Mutating a nanobody against a bacterial 2Fe-2S protein

The target is a bacterial 2Fe-2S iron-sulfur cluster-binding protein.

Target sequence: MPNIKYVTPDGTALELEAIDNETVMATARRNGIAGIDGECGGEMTCCTCHVIVAPEWFAKVGGPGPEEAELLEMVPAPTPTSRLSCQLHIHEGVDGLIVRIPDSQI

Starting nanobody, numbered sequentially: QVQLQESGGGLVQAGGSLRLSCAASGITISNKYMAWYRQTPGKQRERIAIINNEDKTLYVDSVKGRFTISRDDAKNTMYLQMNSLIPEDTAVYYCNLLENKGGRPQEFWGRGTQVTVSS

In silico complex, binder last:
Amino acid sequence: MPNIKYVTPDGTALELEAIDNETVMATARRNGIAGIDGECGGEMTCCTCHVIVAPEWFAKVGGPGPEEAELLEMVPAPTPTSRLSCQLHIHEGVDGLIVRIPDSQI
Amino acid sequence: QVQLQESGGGLVQAGGSLRLSCAASGITISNKYMAWYRQTPGKQRERIAIINNEDKTLYVDSVKGRFTISRDDAKNTMYLQMNSLIPEDTAVYYCNLLENKGGRPQEFWGRGTQVTVSS
């Protein structure tokens, strides 16, 4: 299964193996990653699963849909490559995906 | 001890208005993410309005243009102005606050206030 690289705010990289039908948020939560809480359980009803997709990966994963884009305006310090990690579905094409965990989700 | 206390609920006829208040104690609400949720029996709690740390707001489509979230930092109170009420707005309304604890959100809830809209 694909490995996803999570860069913490201090620059430390954590590489985690995803399992079938997981999102980037779900993989992080299963492994206890600080800074991605996803209080709504991935239903896109909260904004506590914000990640910043590395620019070299953003073209491959694509941008947010309209509903996600509205929520992303609510997060601290959104960037052009920001996504809600509950909406980033993991498949073979994203093996090695790099996301940064923001300093704060709120 | 953090407490959130909703008030202002009640029975109102369709087309009417209510203003809900959420008074906070044990925590200041300035620059906090806060939200209003509502829940009808047999359904999951729905977040209907958010106000973020910079007072930017977001609403679900079903309440856009009818409901307004706001807060008064001096009174440490958040409000939900509810206009043009319809029977489908009948629910228990909950106040929610997220506190930043070391970069992680900590969630607080009120006990809820009932709003009943009669036709």

Every structure and outcome here comes from a model's prediction rather than an experiment.

Trial 1. On this prediction, E99V+P105V would make binding stronger. In the binder's CDR3, V105 keeps proline's contacts with target D37, T48 and I106 and adds a backbone hydrogen bond to D37, plausibly because valine has the backbone NH that proline lacks. Position 99 only grazes target I106 before and after, so its share is unclear. Both mutations are carried forward.

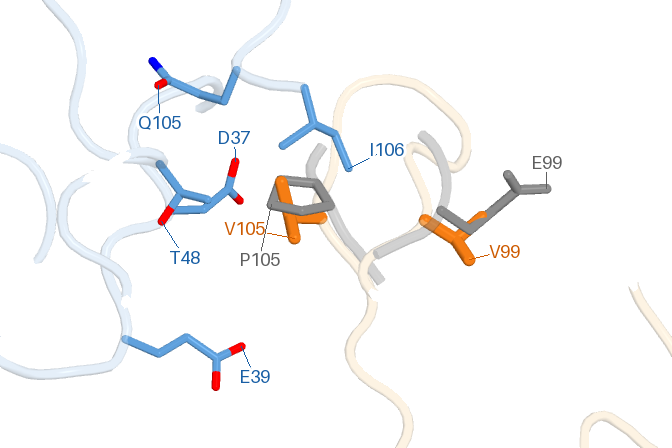
P105V and E99V near target D37, T48 and I106, with old side chains gray, new ones orange and target residues blue. Only one of the repeated predictions is pictured each time, with dashes for its possible hydrogen bonds; the description keeps to bonds found in a majority of the models.

Trial 2. Introduced into the incumbent, E54V+G102D+E107S produces a predicted gain in binding. The binder's CDR3 residue E107 sits close to target E39, like charge against like. Serine rests against E39 instead, probably relieving repulsion. Binder positions 54 and 102 make no lasting contact in either form. All three mutations stay.

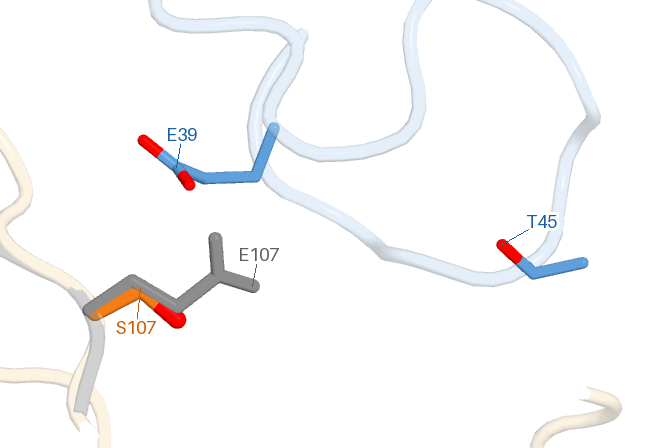
E107S with target E39 and T45.

Trial 3. With N31K+I50L, the modelled hold on the target is tighter. In the binder's CDR2, leucine meets target M74 just as isoleucine does, while position 31 in CDR1 remains out of steady contact. Leucine's shape may suit the methionine better, but the contacts do not explain the gain. This becomes the incumbent.

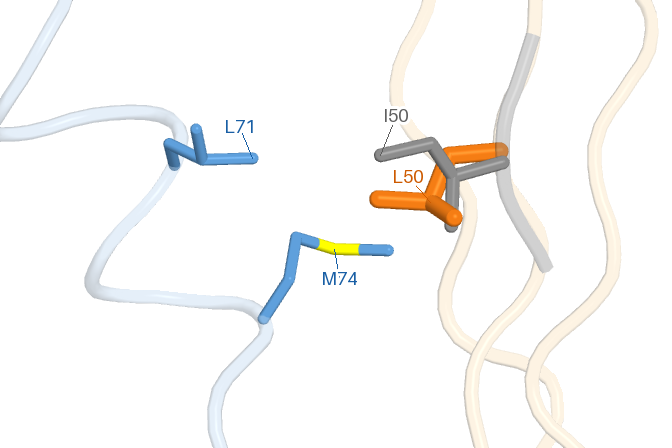
I50L with target L71 and M74.

Trial 4. Incorporating L98P+G103S is expected to reduce affinity. In CDR3, P98 still meets target I106, and S103 brushes target A34 as well as G35. Binder N100 gains a hydrogen bond to the target's I106 backbone, but binder S107 loses target E39. Adding proline and removing glycine may constrain the loop unfavorably. The incumbent stands.

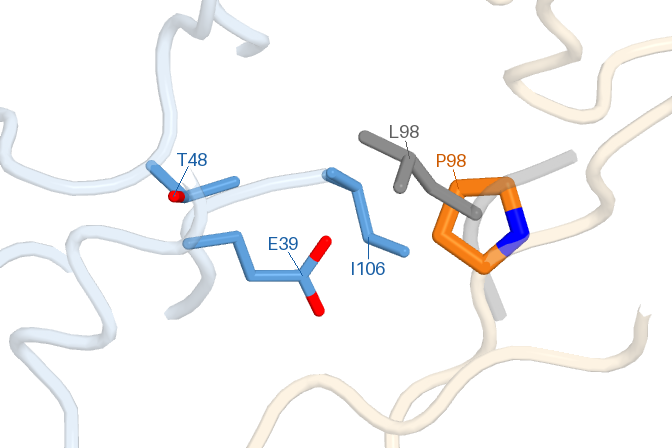
L98P with target E39, T48 and I106.

Trial 5. The prediction for N52L+N100D places it far below the incumbent. The model cannot position this variant reliably. In the incumbent, CDR2's N52 lies against target M74 and hydrogen-bonds to its backbone, which a leucine side chain cannot do. D100 also puts a charge where asparagine meets target I106. Either could matter, and neither is kept.

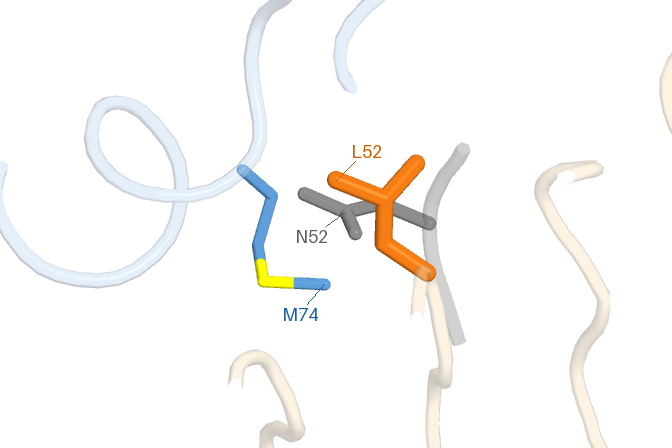
N52L with target M74.

Trial 6. As modelled, L58D+S107F would make binding much weaker. No dependable arrangement emerges. The incumbent's L58, in CDR2, covers the target's helical residues E70, L71 and M74, so aspartate would trade hydrophobic contact for a negative charge beside E70. Phenylalanine may also crowd target E39. Both are dropped.

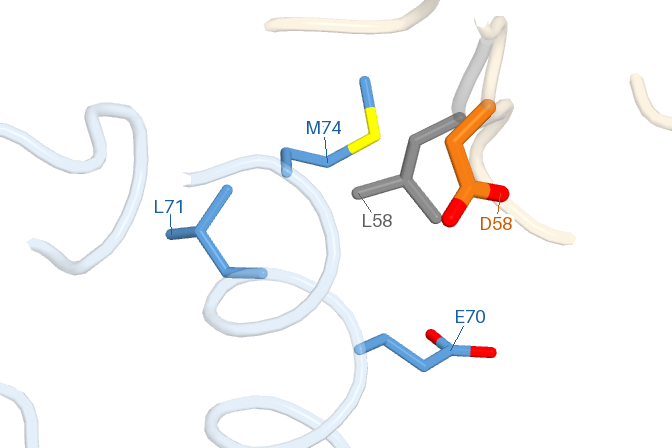
L58D, laid onto the earlier design's pose, with target E70, L71 and M74.

Trial 7. Applied to the incumbent, Y33F+L58F+V105H produces a large predicted loss in binding. The binding position becomes uncertain. The incumbent's Y33, in CDR1, touches target C47, M74 and I106 and hydrogen-bonds to the M74 backbone, presumably through the hydroxyl that phenylalanine lacks. The other mutations put rings into established contacts, so the cause is unresolved. None is kept.

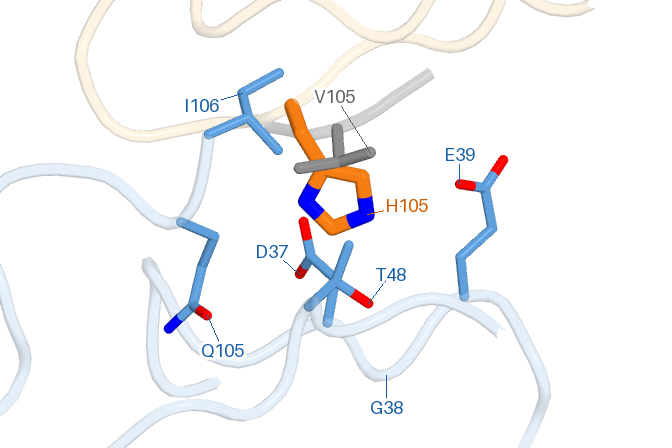
V105H with target D37, T48 and I106.

Trial 8. With L58N+S107K, the computed hold is looser. Binder N58 retains target L71 and M74 but loses E70, and its polar amide probably suits this patch less than leucine does. Binder K107 hydrogen-bonds to the backbone of target E39, forming no salt bridge despite the opposite charges. The incumbent remains.

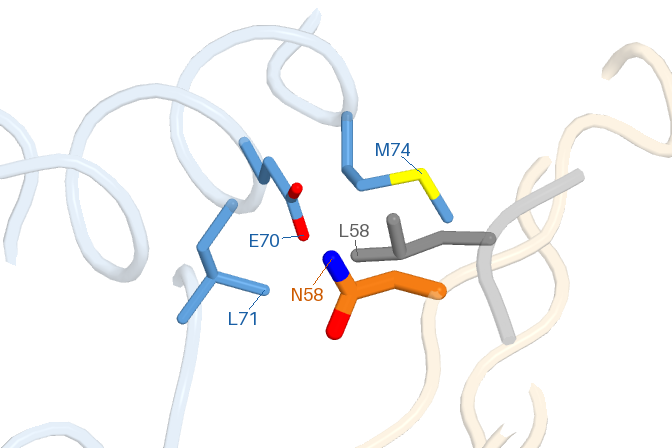
L58N with target E70, L71 and M74.

Trial 9. Incorporating Y33F+N52Y+R104E is predicted to reduce affinity sharply. The model finds no trustworthy placement. The mutations replace the binder side chains at 33 and 52 that hydrogen-bond to the target's M74 backbone, and put a negative charge where CDR3 skims target D37. Each is a plausible cost, and all are discarded.

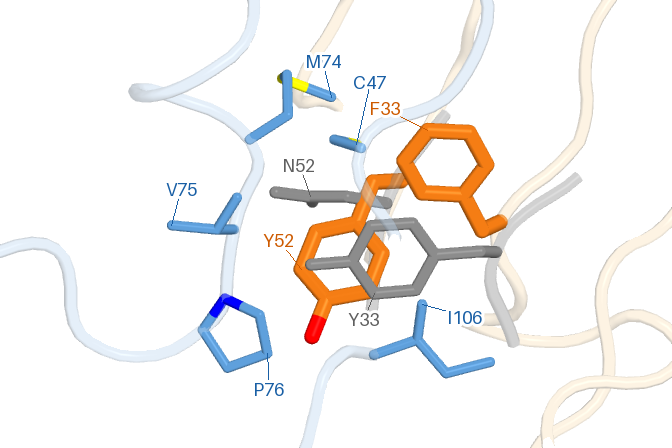
Y33F and N52Y with target C47, M74 and I106.

Trial 10. Y33H+V105A falls far below the incumbent in predicted binding. Binder H33 keeps target I106 but loses C47 and M74, including the hydrogen bond. Binder A105 preserves valine's partners and its backbone bond to target D37. The contacts point toward position 33, although alanine's smaller surface may contribute. Neither is retained.

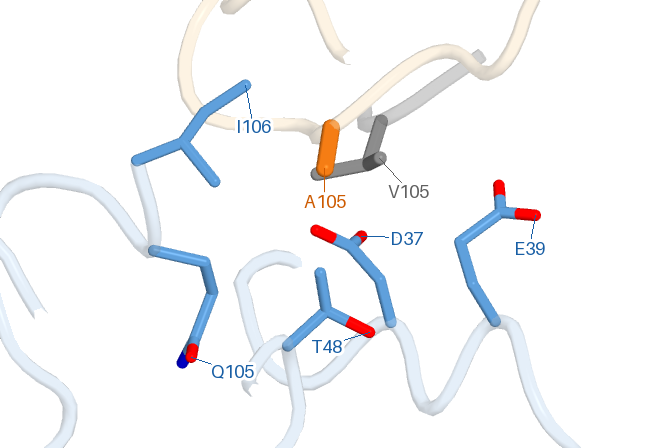
V105A with target D37, T48 and I106.

Trial 11. On this prediction, L50V+I51V would make binding much weaker. Both CDR2 side chains shrink, yet V50 still meets target M74 and V51 still grazes it. Farther away, binder S107 loses target E39. A poorer fit around the methionine is possible, but the contacts hardly account for so large a loss. The incumbent holds.

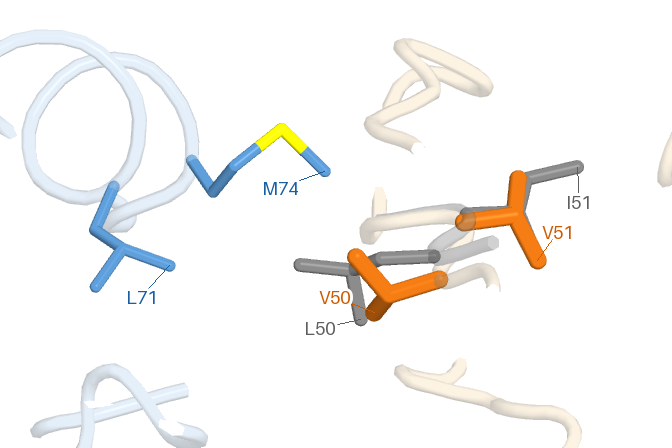
L50V and I51V with target L71 and M74.

Trial 12. Introducing N52L+L58M+N100R produces a large loss in modelled binding. The nanobody docks differently. Binder positions 52 and 58 leave target M74, with L52 meeting E39 and M58 meeting D37 and I106. Binder R100 leaves target I106 for a hydrogen bond to the E43 backbone and a salt bridge with E67. These apparently cannot replace the original interface, and the variant is dropped.

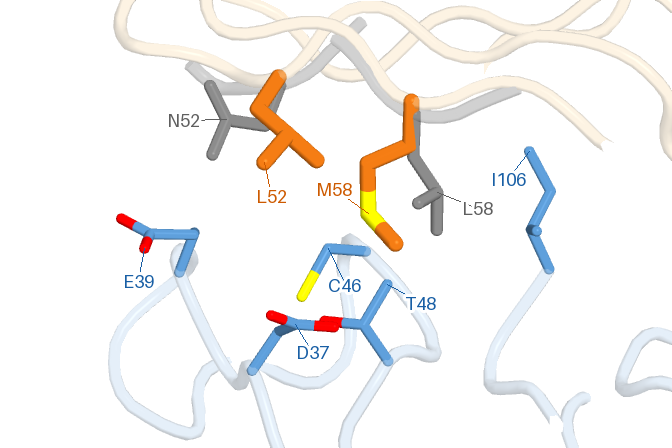
L58M and N52L, with the old binder laid onto the new pose, near target D37, E39 and I106.

Trial 13. With N100Y+V105Y, the predicted hold is far looser. Binder Y105 keeps valine's contacts and adds a hydrogen bond to target S104. Binder L98 reaches target T48, binder G103 forms a backbone hydrogen bond with target G35, and binder R104 a salt bridge with target D37. However, binder Y100 only brushes target Q105 and I106, where asparagine sits firmly against I106. That may not explain the whole loss, but added contacts evidently guarantee nothing. Both tyrosines are discarded.

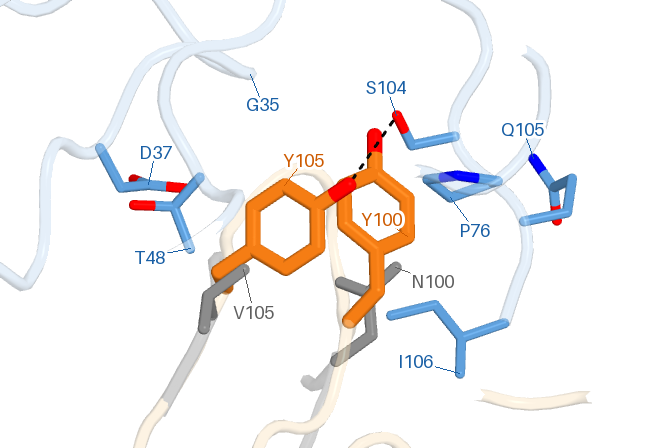
V105Y and N100Y with target D37, S104 and I106.

Trial 14. Incorporating L58F+V105G is expected to reduce affinity greatly. The modelled placement is unreliable. Glycine removes the side chain that meets target D37, T48 and I106 and may loosen CDR3, while phenylalanine may fit poorly against target L71 and M74. The incumbent is unchanged.

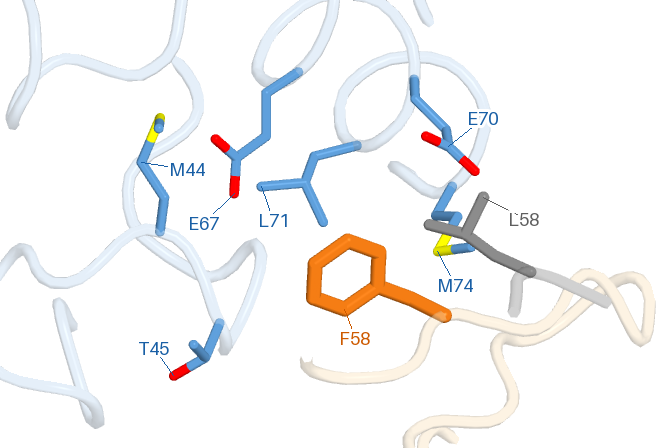
L58F with target E70, L71 and M74.

Trial 15. The model puts T57V+L58Y+N100W far below the incumbent. Binder Y58 keeps leucine's partners, and position 57 still only skims target M74. Binder W100 extends from target I106 to S104 and Q105, but the nanobody shifts and its V105 loses target I106. The larger rings may displace it. None is carried forward.

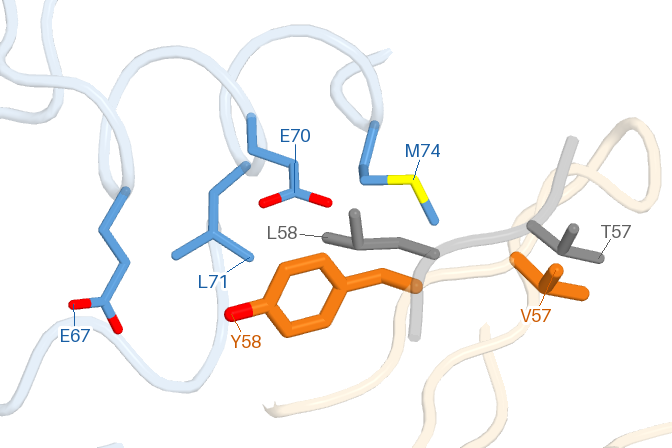
L58Y and T57V with target E70, L71 and M74.

Trial 16. As computed, Y33V+N100V would make binding much weaker. Both binder valines touch target I106, but V33 loses target C47 and M74 along with the hydrogen bond. Valine probably lacks the reach to span these residues, and it has no hydroxyl. The incumbent stays.

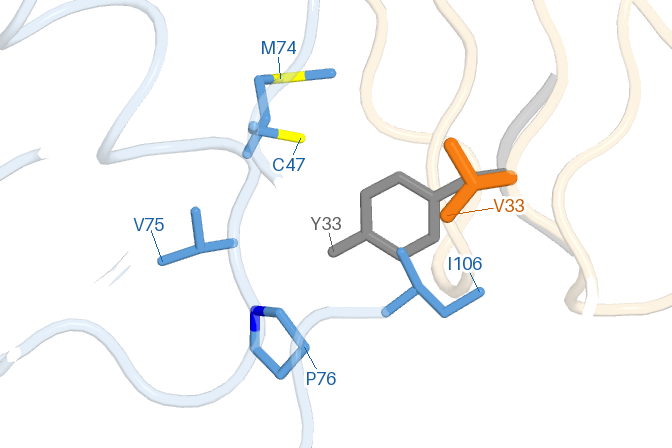
Y33V with target C47, M74 and I106.

Trial 17. Placed in the incumbent, Y33I+V99I produces a large predicted loss in binding. Binder I33 likewise retains only target I106, giving up C47, M74 and the hydrogen bond. Position 99 grazes target I106 as before, which makes tyrosine's removal the likelier cause. Neither mutation is kept.

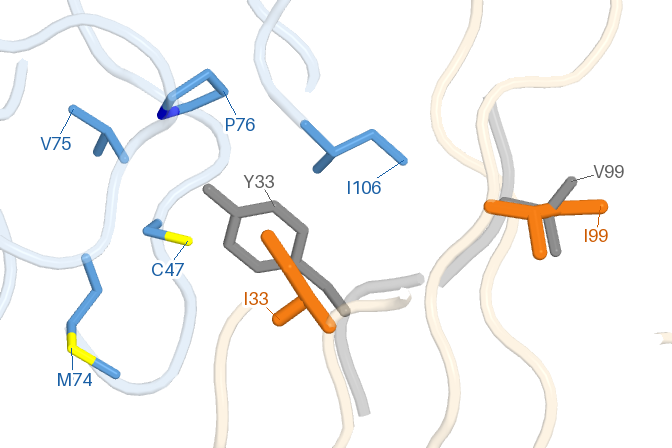
Y33I and V99I with target C47, M74 and I106.

The best design is the incumbent from trial 3, carrying N31K+I50L+E54V+E99V+G102D+P105V+E107S. It is predicted to bind far better than the starting nanobody, with a confidently modelled interface.

Final sequence: QVQLQESGGGLVQAGGSLRLSCAASGITISKKYMAWYRQTPGKQRERIALINNVDKTLYVDSVKGRFTISRDDAKNTMYLQMNSLIPEDTAVYYCNLLVNKDGRVQSFWGRGTQVTVSS

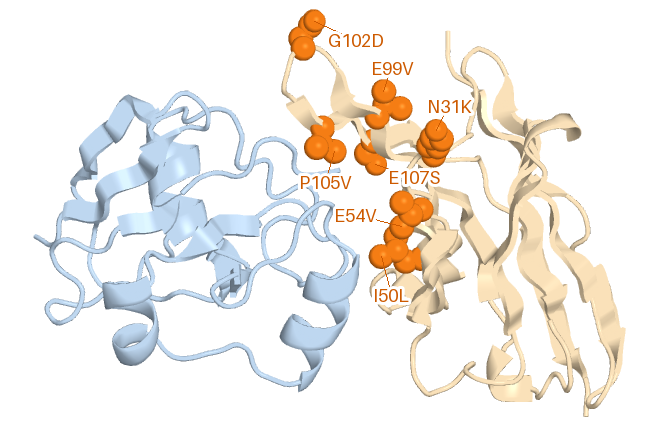
The final complex, with the target pale blue, the binder pale orange and side chains that differ from the start as orange spheres.

The predictions favor a binder that surrounds target M74, with leucines at 50 and 58 for hydrophobic contact and Y33 and N52 hydrogen-bonding to its backbone. Y33 also spans target C47 and I106. Around this core, binder K56 and K64 form salt bridges with target E73 and E70, and framework residues Y37 and R47 hydrogen-bond to the target's T45 backbone.

In CDR3, they favor L98, N100 and V105 against target I106, with a backbone NH at 105 available to target D37, and a small, neutral residue at 107 beside target E39.

They argue against a negative charge facing target E39, replacing binder Y33 or N52, shrinking binder L50, putting polar or aromatic residues at 58, and adding bulky rings at 100 or 105. Every trial combines mutations, so these preferences for individual positions remain inferences.